The target is a sensory transduction regulator from Micromonosporaceae.

Target sequence: MNEDELQRAIKVSLDETFANVALNEFGTIMVPLPGNPIGCKTARLADQSLIVNLEAPVLFDVPTPPASLYELICLMSTDLGYGSFLVIGGPNRDIHIFLRAQLLPEEACGPAIHRAVVLLHEASIREIRRFRSLTPPIGGATAQ

Starting minibinder sequence: FKPKLTKKDYKYGKRMLKKSKKLYKKSKDKKRKKYLILLINLARATIDAYKAQNGIDDDDDDD

Co-folded model of the target and the binder:
Amino acid sequence: MNEDELQRAIKVSLDETFANVALNEFGTIMVPLPGNPIGCKTARLADQSLIVNLEAPVLFDVPTPPASLYELICLMSTDLGYGSFLVIGGPNRDIHIFLRAQLLPEEACGPAIHRAVVLLHEASIREIRRFRSLTPPIGGATAQ
Amino acid sequence: FKPKLTKKDYKYGKRMLKKSKKLYKKSKDKKRKKYLILLINLARATIDAYKAQNGIDDDDDDD
Repeated sequence: MNEDELQRAIKVSLDETFANVALNEFGTIMVPLPGNPIGCKTARLADQSLIVNLEAPVLFDVPTPPASLYELICLMSTDLGYGSFLVIGGPNRDIHIFLRAQLLPEEACGPAIHRAVVLLHEASIREIRRFRSLTPPIGGATAQ
Repeated sequence: FKPKLTKKDYKYGKRMLKKSKKLYKKSKDKKRKKYLILLINLARATIDAYKAQNGIDDDDDDD
């Protein structure tokens, strides 16, 4: 199954459960949900096999993050109910923080992706609230 | 399970779109730009979904 076929199959599957699912011509599937949207896109691994990435924004800019923020992210990772933090950028420069879950292609065409979207969505809202509650505040725009 | 988007979601989508576009223009890092495009796409999809759900016209896009 090629990447385009997989993305279309995932879109069809997600349409069964979620409203207003969109697939653009670049292969990004967008699931708009209350509180935070979820993105879904296939990627190729080094061995050319496919993986399905679900990604939810948490913070989309933290200028000049302190070292203590990275330590906090590590500690917060132990409390994640679902997904993993994805930190884009750094060190010594601004970062973006997402939550990510990954599925094999055969999992993504079945009911597992519906559950994964729900779990990642709930986790992302929880993590946004946790970051928003930090004292002192870390900069950056929250996804919520 | 098809929960409805609220006006709060719409406003959040517009803010995310505006911020992400601004950051994209300033960024020179390829990986960062990739994820800013994701944010732009998610924000646009949220805005469009709210409009379709509620029959909203285009005047909210003009600021």

All structures and outcomes here are computed predictions, and none has been tested by experiment.

## Design 1: positions 4, 9 and 39

The substitutions are K to R at position 4, D to S at position 9 and L to I at position 39. Binder K4 only grazes target P34, while D9, in the first helix, rests on P34 and hydrogen-bonds to the target's G35 backbone. L39, in the second helix, contacts target P57, F60 and F98.

This variant is predicted to bind less avidly than the starting design. Binder R4 stays peripheral, S9 trades both old contacts for a hydrogen bond to target Q144, and I39 loses target P57. Either loss could explain the decline.

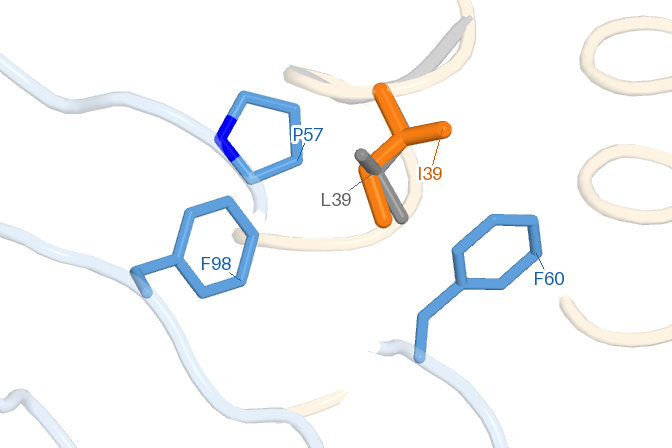
L to I at position 39 beside target P57, F60 and F98, with the old side chain gray, the new one orange and target residues blue. Dashes in these pictures mark polar contacts in a single prediction; some don't hold up in repeat predictions, and the text doesn't count them.

## Design 2: position 18

K to R at position 18 changes a first-helix residue with no lasting target contact. The predicted binding verdict is neutral, and the starting design stays. Arginine makes no stable contact either, so the target probably senses little of this charge-preserving swap.

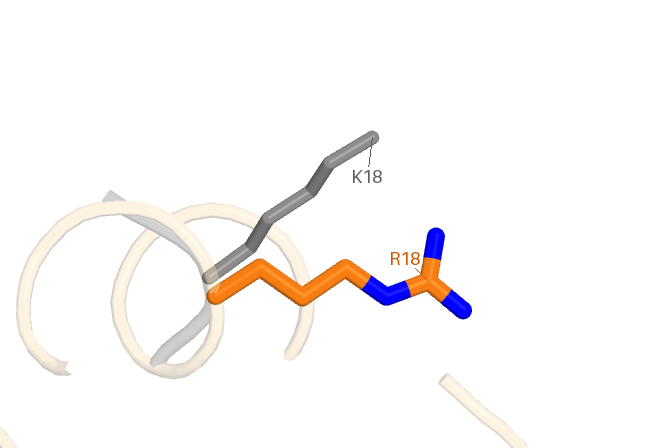
K to R at position 18, with no target residue near enough to draw.

## Design 3: positions 19, 32 and 38

This design combines K to S at position 19, R to Y at position 32 and L to N at position 38. Binder K19 touches target A141, R32 lies against target D94 and H96, and L38 meets target F98.

Modelled binding is greatly diminished, despite new contacts. Binder S19 hydrogen-bonds to target D61, and Y32 spreads along target I88 through P91, hydrogen-bonding to D94 and H96. However, binder N38 leaves target F98, and nearby packing against target I88, L86 and P57 is reduced. A polar amide may suit this hydrophobic patch poorly, though its effect is not isolated.

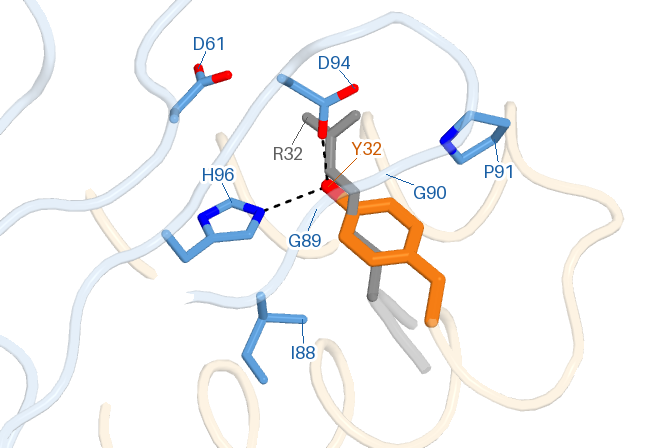
R to Y at position 32, with target I88 through P91, D94 and H96.

## Design 4: positions 19, 32 and 35

The substitutions are K to Y at position 19, R to Y at position 32 and Y to V at position 35. Binder K19 contacts target A141, and R32 contacts target D94 and H96. Binder Y35 hydrogen-bonds to target E55 and nestles against L86, I88 and F98.

In a word, the prediction is worse. Binder Y19 reaches target F60, D61 and H96, and Y32 again hydrogen-bonds to target D94 and H96. Binder V35 keeps target I88 and F98 but loses E55 and L86. Removing that ring and hydroxyl is a plausible cost, although the other substitutions may contribute.

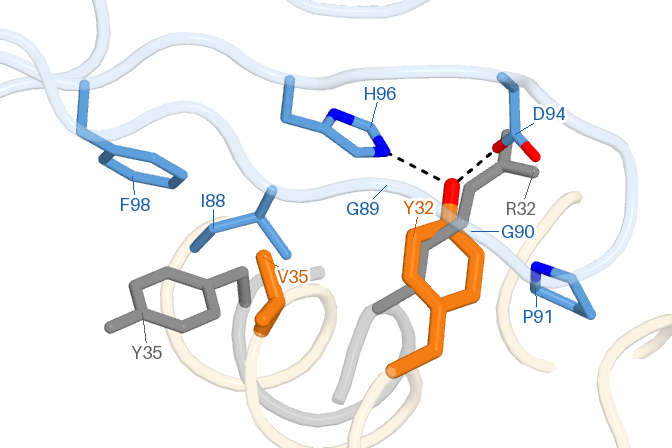
R to Y at position 32 and Y to V at position 35, near target I88, D94, H96 and F98.

## Design 5: positions 9, 12 and 31

Here D to V at position 9 joins Y to W at position 12 and K to E at position 31. The original residues touch target P34 and G35, A143 and Q144, and I88, respectively.

As for binding, this variant is expected to hold the target far more loosely. It cannot be placed reliably on the target, so there are no new contacts to explain the result.

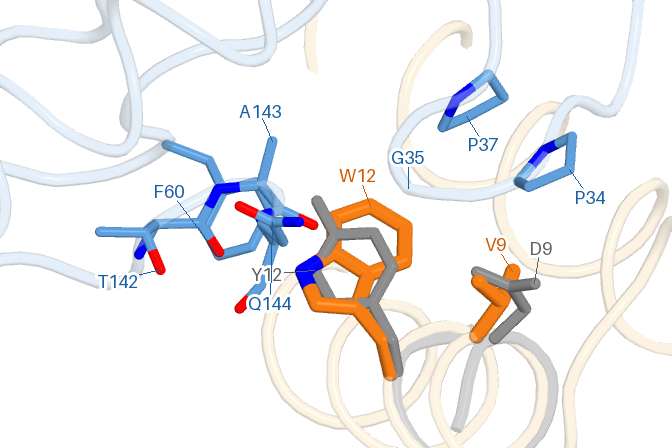
Y to W at position 12 and D to V at position 9, overlaid on the earlier pose near target P34, G35, A143 and Q144.

## Design 6: positions 2, 15 and 32

The substitutions are K to R at position 2, R to F at position 15 and R to M at position 32. Binder K2 lies along target T17, F18 and A19, R15 brushes target T142, and R32 meets target D94 and H96.

The variant is predicted to bind about as well as the best design so far and is not kept. Binder R2 disengages, F15 finds target F60 and A141, and M32 contacts target I88 and H96. Gains and losses may cancel, or each may be small.

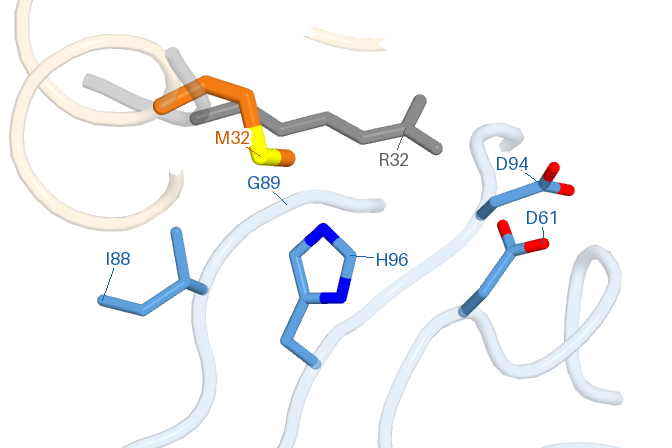
R to M at position 32, near target I88, D94 and H96.

## Design 7: positions 1, 12 and 49

This design makes F to L at position 1, Y to F at position 12 and A to L at position 49. Binder F1 touches target F18, Y12 touches target A143 and Q144, and A49 sits against target N20 and P32.

The computed verdict is strongly unfavorable. Binder L1 shifts to target T17, F12 contacts target F60, T142 and A143, and L49 keeps alanine's partners. Binder R32 also approaches the similarly charged target R93. Lost aromatic packing at position 1, crowding at position 49 and charge repulsion are all possible causes.

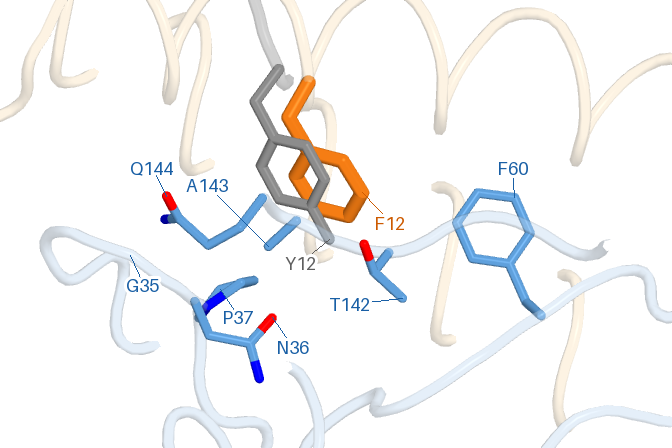
Y to F at position 12, near target F60, T142, A143 and Q144.

## Design 8: position 38

L to M at position 38 replaces a leucine resting on target F98. Predicted binding is preserved, and leucine stays. Methionine turns toward target T28, G39 and K41, while binder R32 again nears target R93. The flexible, nonpolar side chain seems to exchange one adequate contact surface for another.

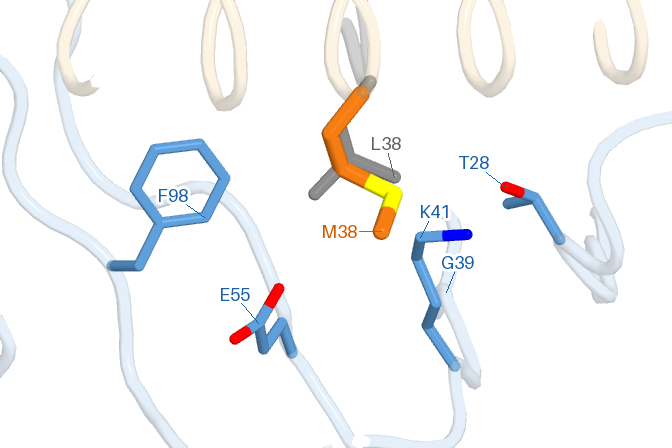
L to M at position 38, with target T28, G39, K41 and F98.

## Design 9: valine at position 42

L to V at position 42 shortens a second-helix side chain seated among target M30, P37 and P57. Summed up in a word, expected binding is worse. Valine keeps target M30 and P37 but loses P57, which suggests that leucine's length is needed to span this nonpolar patch.

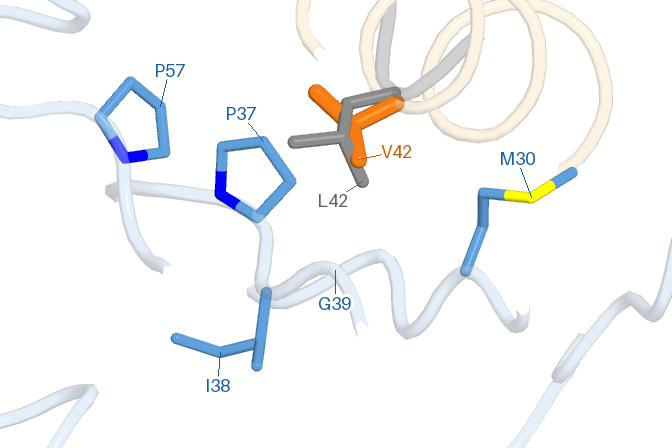
L to V at position 42, with target M30, P37 and P57.

## Design 10: phenylalanine at position 42

L to F at position 42 puts a ring where leucine meets target M30, P37 and P57. With this substitution, the binder is predicted to bind much more loosely.

Phenylalanine keeps those partners and adds target I38 and G39, while binder K31 loses target I88. The ring may be too bulky for the helix to settle well. Alongside valine, it points to a site selective for size and shape, where more contacts need not mean a better fit.

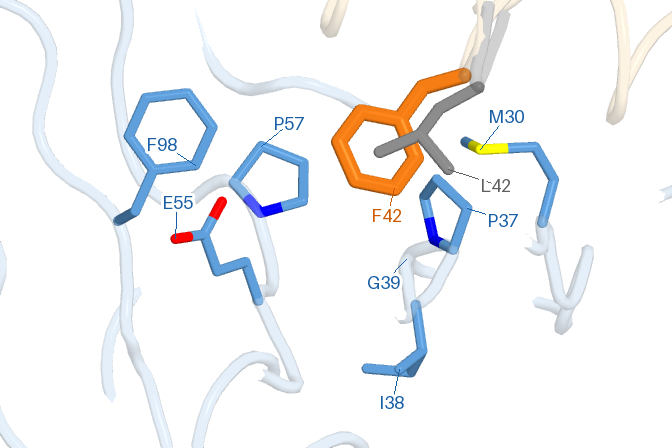
L to F at position 42, with target M30, P37, I38, G39 and P57.

## Design 11: position 23

L to V at position 23 trims a first-helix residue that touches target D61. The variant is expected to bind about as well as the best design so far and is not adopted. Valine still reaches D61, and binder R32 picks up target G89, so leucine's extra length appears dispensable here.

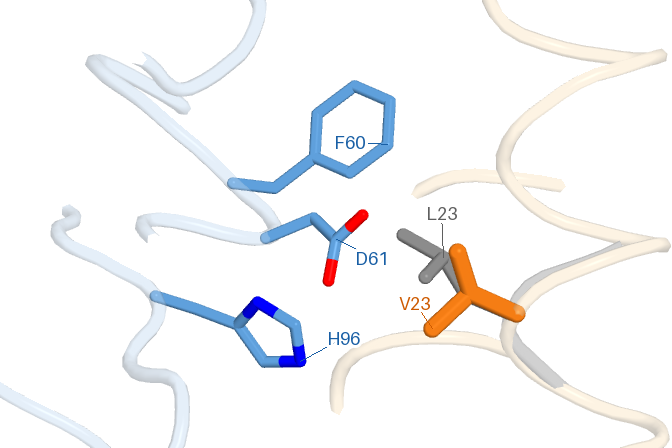
L to V at position 23, near target F60, D61 and H96.

## Design 12: position 2

K to R at position 2 now comes alone, replacing the lysine along target T17, F18 and A19. The predicted verdict is neutral, and lysine remains. Arginine keeps target F18 and hydrogen-bonds to the backbone of target D15. Since it disengages in design 6, also without a net penalty, this loop position probably contributes little.

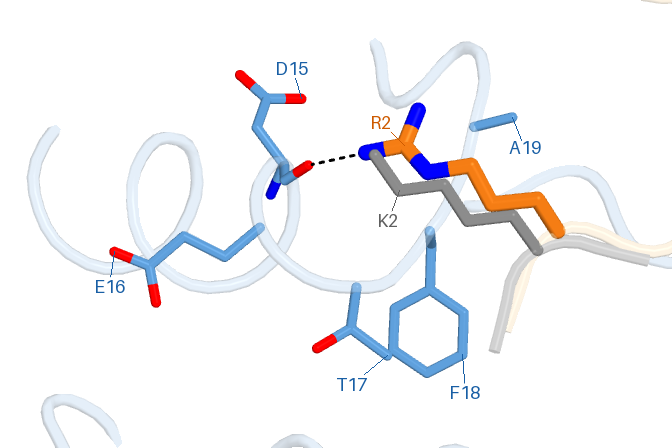
K to R at position 2, beside target D15 through A19.

## Design 13: position 3

P to T at position 3 replaces a proline in the binder's N-terminal loop that leans on target P34. Predicted binding is enhanced, and this becomes the best design so far.

Threonine lies against target F18 and A19, and the distant binder Q53 gains a hydrogen bond to target N20. Releasing proline's backbone constraint may let the loop settle more favorably.

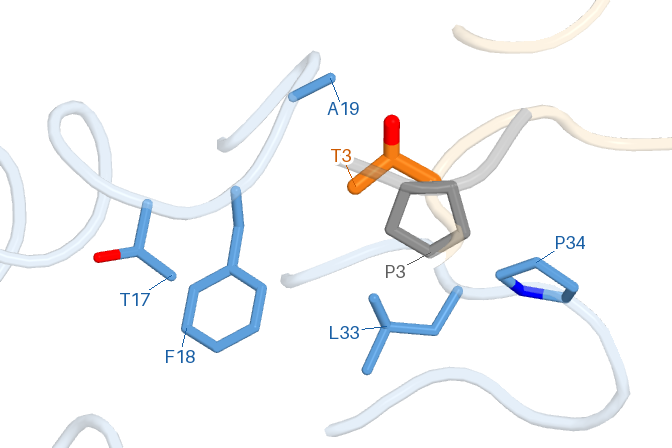
P to T at position 3, with target F18, A19 and P34.

## Design 14: positions 1, 32 and 36

With binder T3 retained, the substitutions are F to Y at position 1, R to F at position 32 and L to S at position 36. In this background, binder F1 touches target F18 and V118, R32 forms a salt bridge with target D94, and both R32 and L36 contact target H96.

In a word, the prediction is better, and all three substitutions carry forward. Binder Y1 adds target L33 and H121, hydrogen-bonding to the histidine. Binder F32 covers target I88, D94, I95 and H96, while S36 hydrogen-bonds to H96. Elsewhere, binder Y12 gains a hydrogen bond to target N36, and M16 reaches target P57. Broader packing and new hydrogen bonds plausibly outweigh the lost salt bridge, but no single substitution can take the credit.

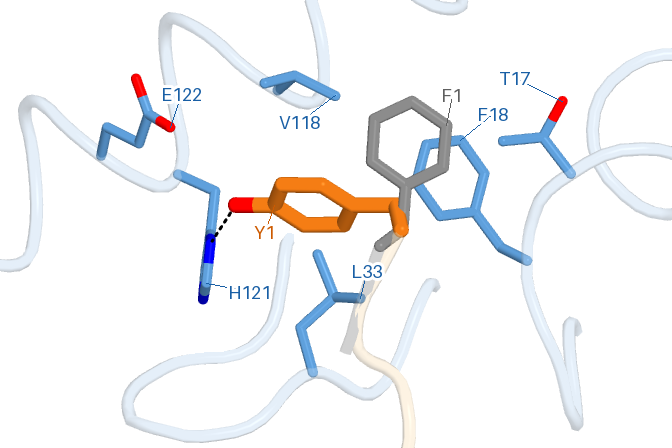
F to Y at position 1, with target F18, L33, V118 and H121.

## Design 15: position 26

K to N at position 26 removes a lysine that now forms a salt bridge with target D94. This binder is predicted to hold the target much like the best design so far, which stays. Asparagine finds no regular partner, and binder L23 also loses D94. The salt bridge seems to add little, perhaps because water competes for both charges.

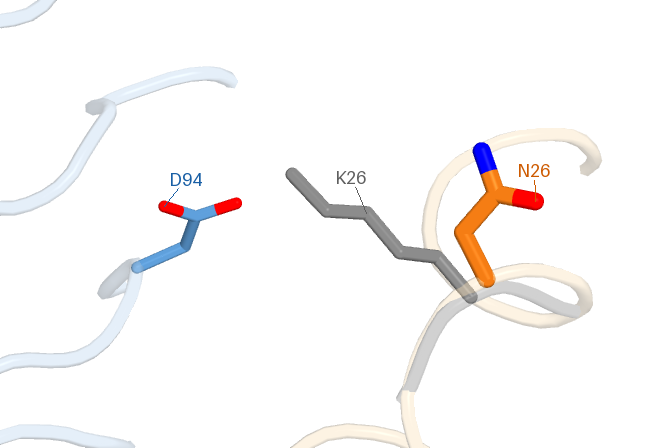
K to N at position 26, with target D94.

## Design 16: positions 3, 31 and 41

The substitutions are T to M at position 3, K to L at position 31 and N to I at position 41. Binder T3 contacts target F18 and A19, K31 contacts target I88, and N41 contacts target M30.

The variant is predicted to bind less avidly than the best design so far. Binder L31 and I41 keep the same partners, but M3 returns to target P34, where proline sat. The hydrogen bonds from binder Y1 to target H121 and from binder Y12 to target N36 disappear. A rearranged loop is a plausible cause, though position 3 is not tested alone here.

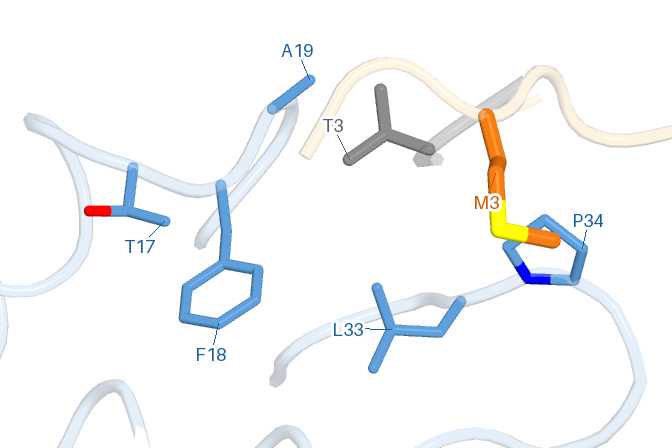
T to M at position 3, with target F18, A19 and P34.

## Design 17: position 16

M to Y at position 16 replaces a first-helix methionine tucked against target P37, P57 and F60. The modelled binding verdict is unfavorable.

Tyrosine keeps target F60 and reaches A143 but loses both prolines, while binder Y12 leaves target N36 and F60. The rigid ring probably cannot follow methionine into this nonpolar patch, and new contacts with the target's C-terminal end do not appear to compensate.

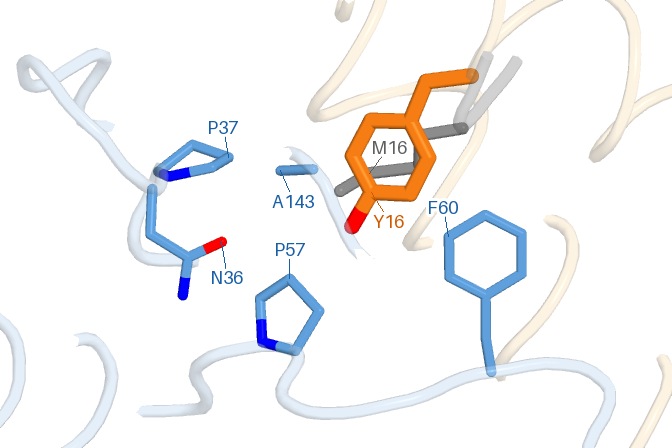
M to Y at position 16, with target N36, P37, P57, F60 and A143.

## What the target wants

Design 14 is the best overall, with a confidently modelled interface and far better predicted binding than the start. It carries F to Y at position 1, P to T at position 3, R to F at position 32 and L to S at position 36.

Final sequence: YKTKLTKKDYKYGKRMLKKSKKLYKKSKDKKFKKYSILLINLARATIDAYKAQNGIDDDDDDD

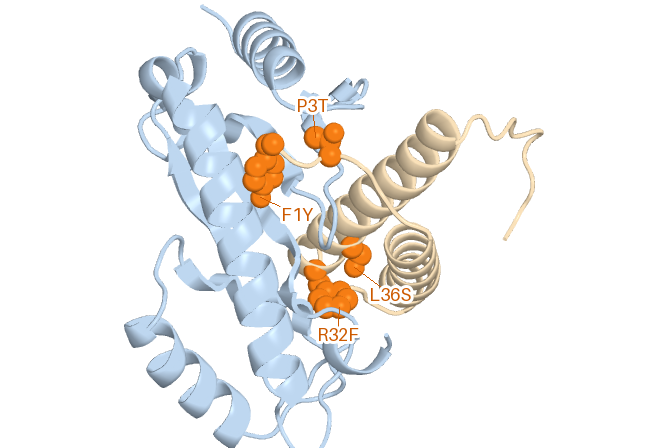
The final complex, with the target pale blue, the binder pale orange and side chains that differ from the start as orange spheres.

The predictions favor closely fitted nonpolar side chains over target M30, P37, P57, F60 and F98. The clearest preferences are for binder M16 and L42, with leucine or methionine acceptable at position 38. Binder L39, Y35 with its hydrogen bonds to target E55 and R100, and D9 at the target's G35 backbone also look worth keeping, although that evidence comes from combined substitutions.

Around this core, the predictions favor threonine at binder position 3, against target F18 and A19. As a group, they also favor tyrosine at position 1 to reach target H121, phenylalanine at position 32 against target I88 and H96, and serine at position 36 to hydrogen-bond with H96. Binder Y12 adds a hydrogen bond to target N36. Binder positions 2, 18, 23 and 26 tolerate the replacements tried, without gain.

The predictions argue against valine or phenylalanine at binder position 42 and tyrosine at position 16. Less certainly, they disfavor a polar residue at position 38, a small one at position 35 and methionine at position 3. New contacts at the edge are not expected to make up for a poorer fit in the core.